# Editing a minibinder against the Paracoccus head-tail adaptor protein

Target, the head-tail adaptor protein from Paracoccus: MFTSNNLMRSATFFQPIKGRDADGKRIIEEVERFTVPAGLKPLRGGESVMQARLTARSPAIVTVMADSRTRTVTSEWVLLISGRRYEAKEDPRESEDFSLLELLVEAVG

Starting minibinder: SDIRERYERVRDPEDAKRLFRAVKEEIERLDLEKYSEEVRRLARAVLILLEWIEQAEDVEEEFIRYLFERILELYEAIEQQ

The predicted pose of the binder on its target:
Amino acid sequence: MFTSNNLMRSATFFQPIKGRDADGKRIIEEVERFTVPAGLKPLRGGESVMQARLTARSPAIVTVMADSRTRTVTSEWVLLISGRRYEAKEDPRESEDFSLLELLVEAVG
Amino acid sequence: SDIRERYERVRDPEDAKRLFRAVKEEIERLDLEKYSEEVRRLARAVLILLEWIEQAEDVEEEFIRYLFERILELYEAIEQQ
């Protein structure tokens, strides 16, 4: 259940793709795939918050509707939400009725 | 009854909240089993977004516009059935 403390935002998803720059050096290109509505719930208690403060990381749960696009997301993807960069830390967890996906994400700072 | 006209009368965030609450109640009263699978799926998605905005601490304007466009899509689909 997605109750209190949810921030309603737009999330832009980027897929990491192996490629090469103009000099031929191996890089990971973050390719923009889609933008969807998202609930953002910062994690504020317990051990996760303590670790975030020690490492300057900001863990959060991002919730999106499950569809053919969002089901392609995996643990390496990057999200941009309100100008802040988040990295998916796990593969998404699908809700019991398969209508929603929950992602554990982290931002630095 | 024209949802676009109702939206055009919204002047501030409080008007928007009242409209969304009313829309949520209208959709909750529908007998969704009477409609196509596509309409049912859209209605459930709209209801989820309406629940999110009702409980939200803060909502970006882009989220609001997206939600309203989905509401328009739903009401149009209902009229065509």
């Amino acid at each position: 259940m997605f109750t209190s403390n949810n921030l309603m935002r737009s999330a832009t998803f980027f897929q990491p793709i192996k490629g090469r720059d103009a000099d031929g050096k191996r890089i990971i290109e973050e390719v923009e795939r889609f933008t969807v509505p998202a609930g953002l719930k910062p994690l504020r208690g317990g051990e996760s918050v303590m670790q975030a403060r020690l490492t300057a990381r900001s863990p959060a749960i991002v919730t999106v509707m499950a569809d053919s696009r969002t089901r392609t997301v995996t643990s390496e993807w990057v999200l941009l939400i309100s100008g802040r960069r988040y990295e998916a830390k796990e593969d998404p967890r699908e809700s019991e009725d398969f209508s929603l996906l929950e992602l554990l994400v982290e931002a630095v700072g | 009854s024209d949802i676009r006209e109702r939206y055009e009368r919204v002047r501030d965030p409080e008007d928007a909240k009242r409209l969304f609450r009313a829309v949520k109640e209208e959709i909750e009263r529908l007998d969704l089993e009477k409609y196509s699978e596509e309409v049912r799926r859209l209605a459930r998605a709209v209801l989820i977004l309406l629940e999110w905005i009702e409980q939200a601490e803060d909502v970006e304007e882009e989220f609001i516009r997206y939600l309203f466009e989905r509401i328009l899509e739903l009401y149009e689909a209902i009229e065509q059935q």

All structures here were computed, so every effect on binding is a prediction rather than a measurement.

Trial 1. The binder edits I48->L, E60->F and E62->S were together predicted to diminish binding greatly. In the starting design, the first baseline, I48 in helix 3 rested against target M65, and E62 in helix 4 against target S10. Between those helices, loop residue E60 hydrogen-bonded to target M8, S10 and S82. The variant could not be placed reliably. Losing E60's polar side chain may have mattered, but no edit was isolated.

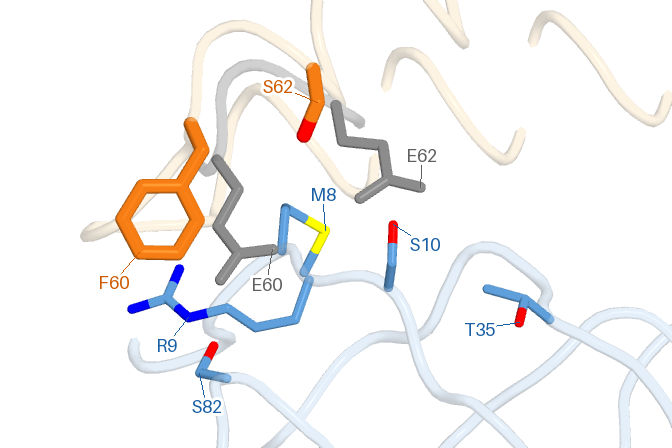
E60->F and E62->S laid onto the baseline pose, with old side chains gray, new ones orange and target M8, R9, S10, T35 and S82 blue. These views use one predicted model apiece and draw its polar contacts as dashes; the discussion ignores those that don't recur across predictions.

Trial 2. L42->F, in helix 3, was disfavored by the calculation. The leucine had no consistent contact with the target, and the variant's binding position was uncertain, so contacts did not explain the loss.

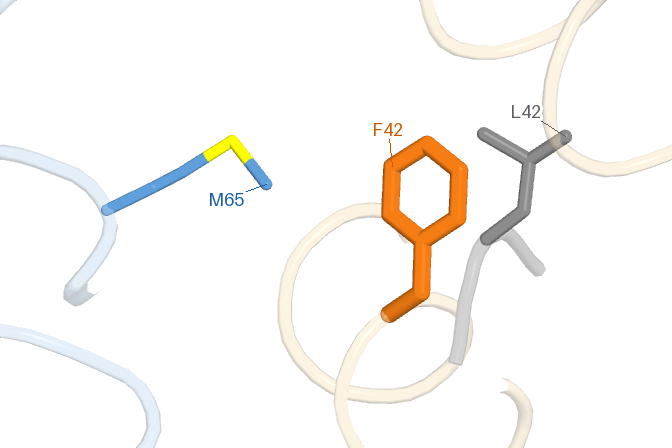
L42->F with target M65.

Trial 3. With L67->M in helix 4, the design was expected to be a weaker binder. L67 had no regular target partner, and the variant yielded no dependable model of the complex, leaving the cause unclear.

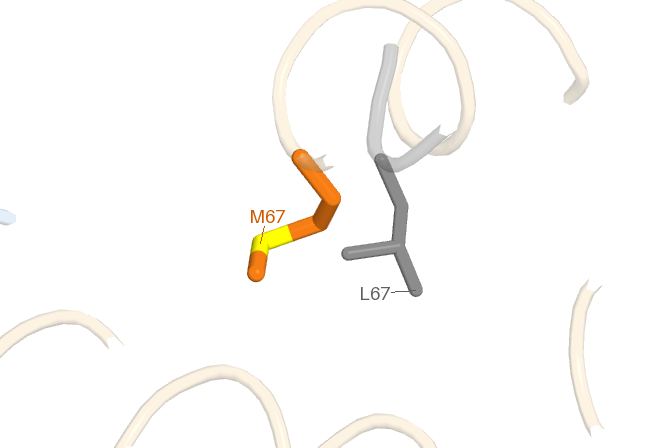
L67->M, with no target residue near enough to draw.

Trial 4. The loop edit A56->Q was predicted to diminish binding sharply. Alanine had nestled against target M8, whereas the glutamine variant found no clear placement. The longer, polar side chain may have fitted poorly beside that methionine. The starting design remained the baseline.

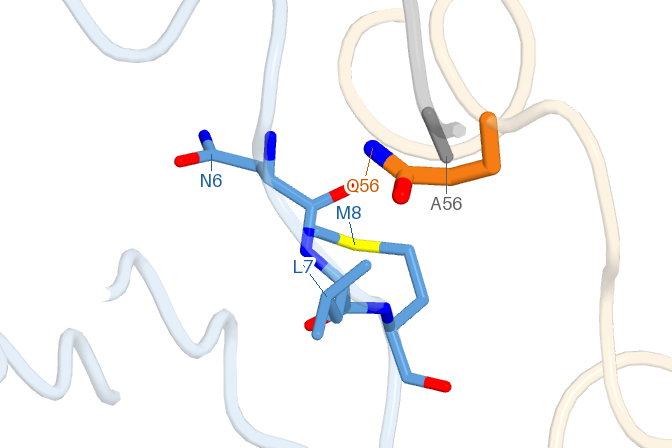
A56->Q laid onto the baseline pose, with target N6, L7 and M8.

Trial 5. V46->I, W52->M and Q55->E, all in helix 3, were predicted to boost binding and entered the baseline. I46 grazed target M65, where valine had made no lasting contact. W52 had lain against target F2, M8, A38 and V64, while the slimmer M52 kept only M8, and E55 lost glutamine's contact with target T3. Elsewhere, binder F63 and Y66 gained target A38 and S10 respectively, and binder I48 left target M65. Removing the bulky tryptophan perhaps let the helices settle differently, though no single edit could be credited.

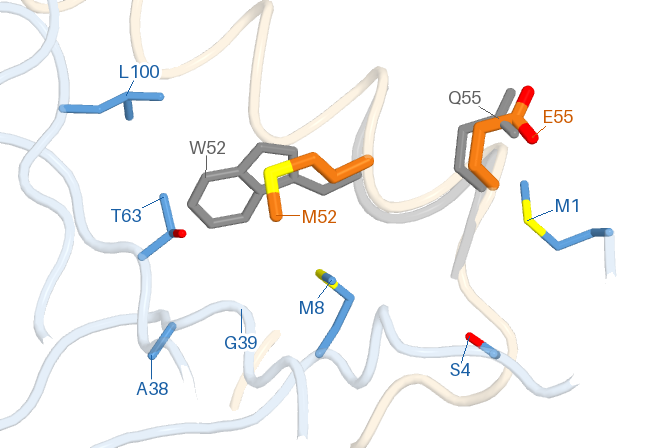
W52->M and Q55->E with target residues including S4, M8, A38 and T63.

Trial 6. The calculation strongly disfavored A45->L and L49->V in helix 3, combined with E57->Y in the loop. A45 had touched target M65 and S99, L49 had covered target P37 and M65, and E57 had shared a backbone hydrogen bond with target N6. No trustworthy pose emerged. Enlarging one helix residue while shortening another could have spoiled the fit around M65, but the loop edit might equally have contributed.

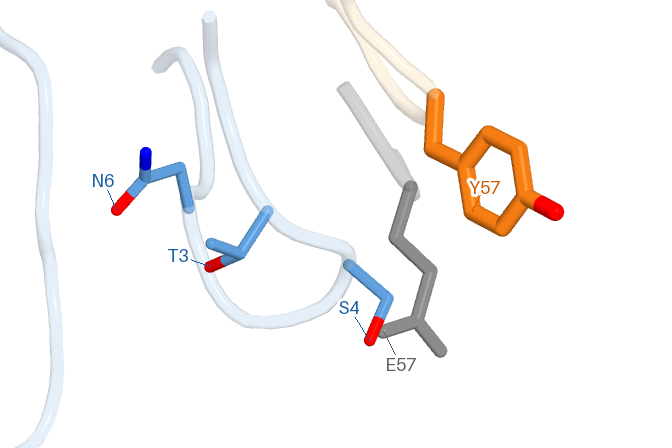
E57->Y with target T3, S4 and N6.

Trial 7. A variant carrying E60->D, E62->S and Y66->W was expected to be a much weaker binder. In the baseline, loop residue E60 formed a salt bridge with target R9 and a hydrogen bond with target S82. On helix 4, E62 hydrogen-bonded to target S10, and Y66 lay across target S10, T35 and P37. The variant's placement was unresolved. Aspartate, though still negative, may have lacked reach, or tryptophan may have been too large.

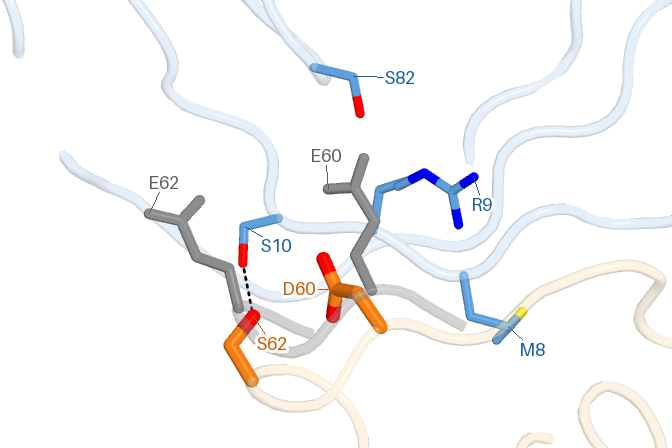
E60->D and E62->S with target M8, R9, S10 and S82.

Trial 8. F63->V, in helix 4, was predicted to boost binding greatly and was carried forward. Valine kept the contacts with target M8, R9 and P37, giving up A38. Meanwhile, binder I48 switched from target L100 to M65, binder M52 reached target T63, and binder I53 met target M8. Binder R41 no longer sat near the similarly charged target R71, although E60's salt bridge was also lost. The smaller side chain plausibly allowed better seating against the target's strands.

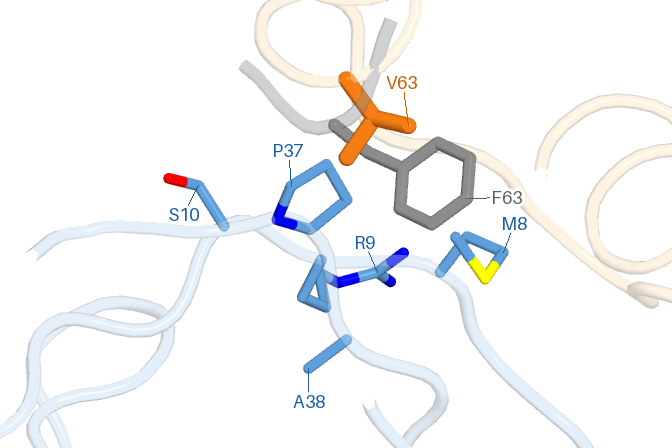
F63->V with target M8, R9, S10, P37 and A38.

Trial 9. L67->M, repeated on the new baseline, was disfavored by the calculation. Neither side chain engaged the target consistently from this helix 4 position. Binder E62 even gained a hydrogen bond to target S10, so the contacts offered no explanation.

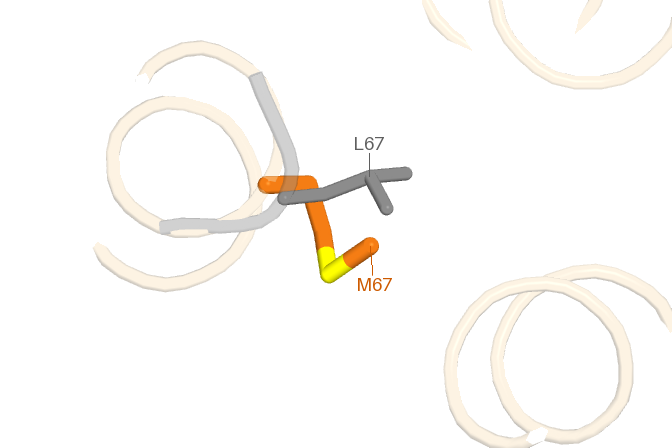
L67->M, with no target residue within drawing range.

Trial 10. E62->S alone left predicted binding about the same and was not adopted. Glutamate had leaned on target S10 from helix 4, and serine hydrogen-bonded to it instead, apparently an even exchange. This suggested that the accompanying edits drove the losses in trials 1 and 7, although those baselines differed.

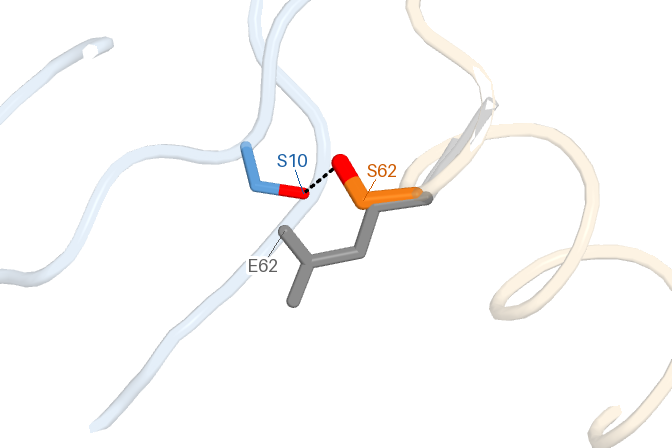
E62->S with target S10.

Trial 11. The helix 3 edit A45->F was expected to give a weaker binder. Alanine had only brushed target M65, while phenylalanine pressed against it more fully. The extra nonpolar contact did not account for the decline; possibly the ring was awkward to accommodate here.

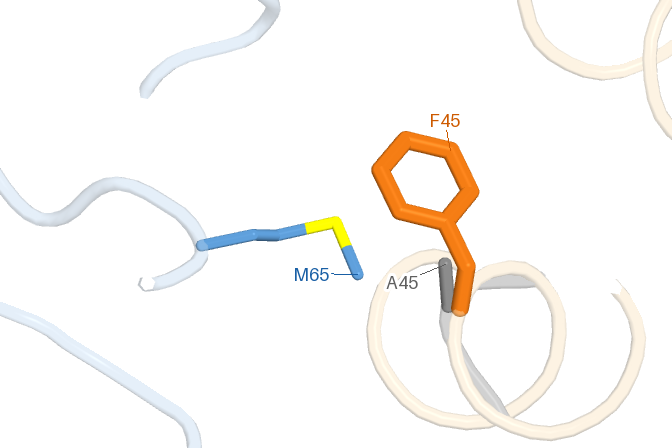
A45->F with target M65.

Trial 12. Together, E55->Y in helix 3, D58->S in the loop and Y66->S in helix 4 were predicted to diminish binding. Y55 skimmed target T3 and S4, where glutamate had no stable partner. S58 kept the backbone hydrogen bonds but replaced the salt bridge to target R9 with a hydrogen bond, and S66 still touched target P37. Among other shifts, binder L49 lost target P37 and binder A56 lost target M8. Either the missing charge pair or the altered packing could have been responsible.

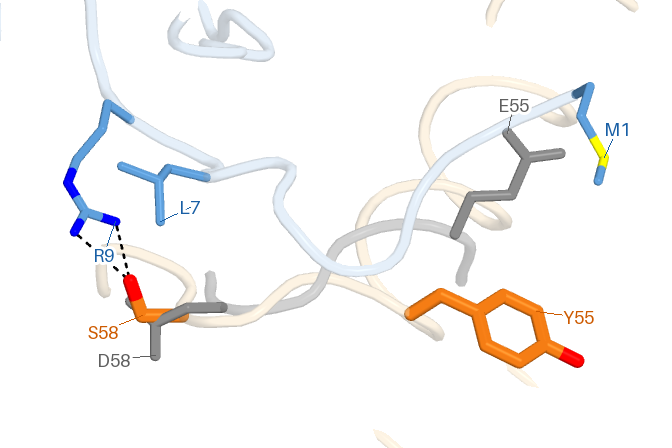
D58->S and E55->Y with target M1, L7 and R9.

Trial 13. L49->K, in helix 3, was heavily disfavored by the calculation. Leucine had sat against target P37, and the lysine variant could not be positioned with confidence. Burying a charge against a nonpolar surface is costly, which probably explained the result.

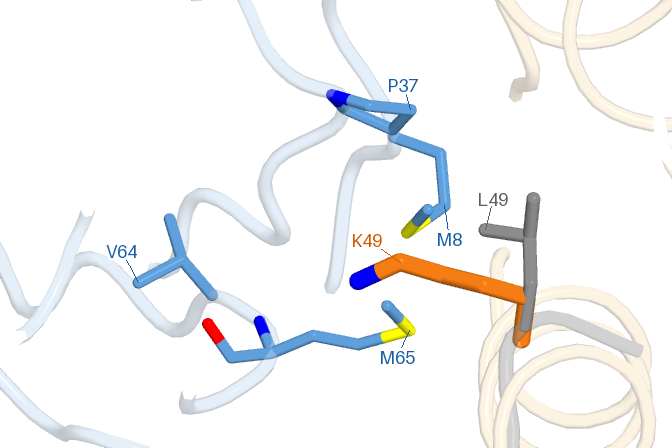
L49->K with target M8, P37, V64 and M65.

Trial 14. With L49->F at the same position, the design was expected to be a stronger binder, and it became the baseline. Where leucine had reached only target P37, the ring spanned M8, P37, A38, V64, M65 and L100, apparently filling a hydrophobic hollow. Binder R41 also met target F98, and binder R44 hydrogen-bonded to the backbone of target D97. These gains seemingly outweighed lost packing at binder positions 48, 52 and 56 and R41's return toward target R71.

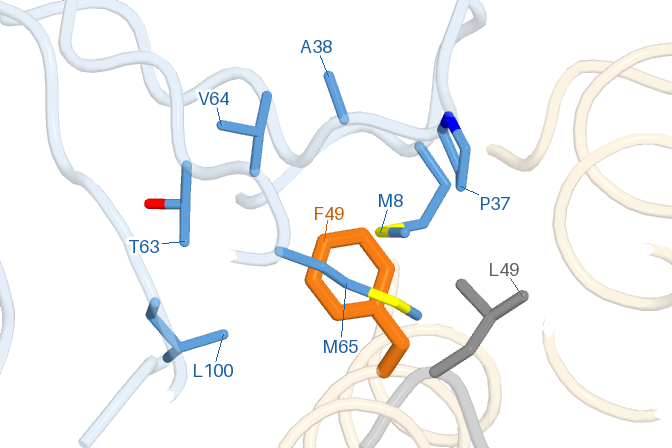
L49->F with target M8, P37, A38, T63, V64, M65 and L100.

Trial 15. The combination of R44->E, F49->Y and E60->Y was predicted to diminish binding severely. R44, in helix 3, had formed a salt bridge with target D97, which glutamate would tend to repel. Tyrosine added a hydroxyl to the ring that had occupied the hydrophobic hollow, and the loop lost the glutamate that hydrogen-bonded to target S82. Each was a plausible cause, but the variant had no reliable pose and the edits were not separated.

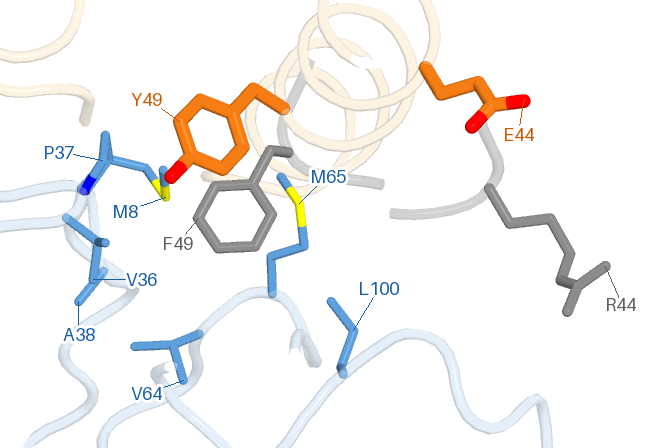
F49->Y and R44->E with target residues including M8, P37, V64, M65 and L100.

Trial 16. Y66->L, in helix 4, was favored by the calculation and kept. Leucine preserved the contacts with target S10 and P37 and exchanged T35 for V36, while binder E60 moved a hydrogen bond from target S82 to S10. A compact nonpolar side chain may have suited this strand surface better than the aromatic ring.

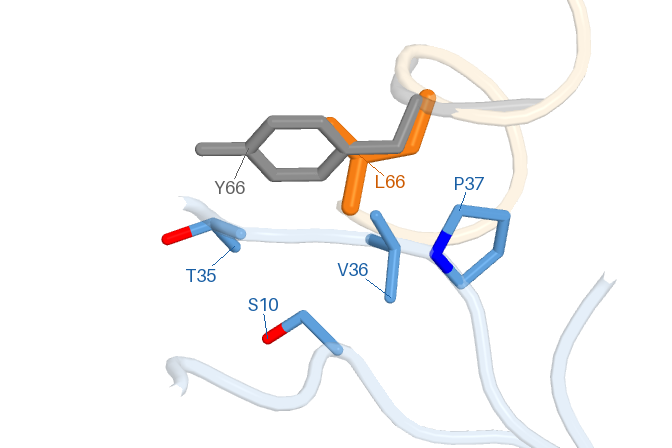
Y66->L with target S10, T35, V36 and P37.

The best design overall carried V46->I, L49->F, W52->M, Q55->E, F63->V and Y66->L, and was expected to be a much stronger binder than the start.

Final sequence: SDIRERYERVRDPEDAKRLFRAVKEEIERLDLEKYSEEVRRLARAILIFLEMIEEAEDVEEEVIRLLFERILELYEAIEQQ

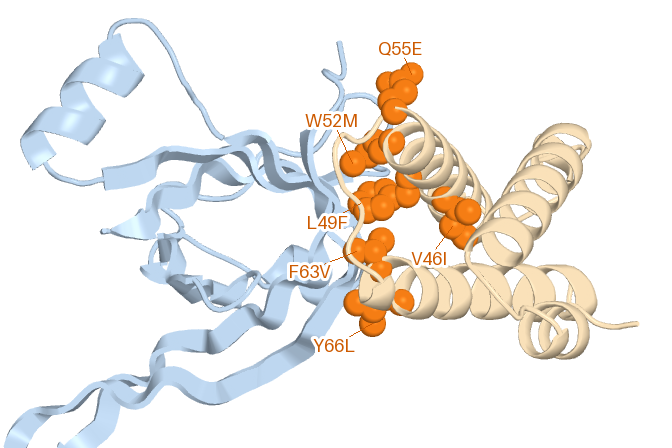
The final complex, with the target pale blue, the binder pale orange and side chains that differ from the start as orange spheres.

The predictions favored a binder that covered the target's nonpolar patch around M8, P37 and M65 with well-sized hydrophobic side chains. Single edits supported phenylalanine at binder position 49, valine at 63 and leucine at 66, so an aromatic ring was preferred at the first site and smaller side chains at the others. Binder I46, I48, M52 and I53 completed that face, and alanine was preferred over phenylalanine at 45 and glutamine at 56.

The favored designs also kept backbone hydrogen bonds from binder loop residues 57, 58 and 60 to target N6 and M8. In the best model, acidic binder D58 paired with target R9, binder E60 hydrogen-bonded to target S10, and basic binder R44 and R70 paired with target D97 and D67 respectively, although none of these was tested alone. The predictions argued against lysine at 49 and, less directly, against replacing the loop's acids or reversing the charge at 44. They also favored keeping binder L42 and L67, even though neither made consistent contact with the target.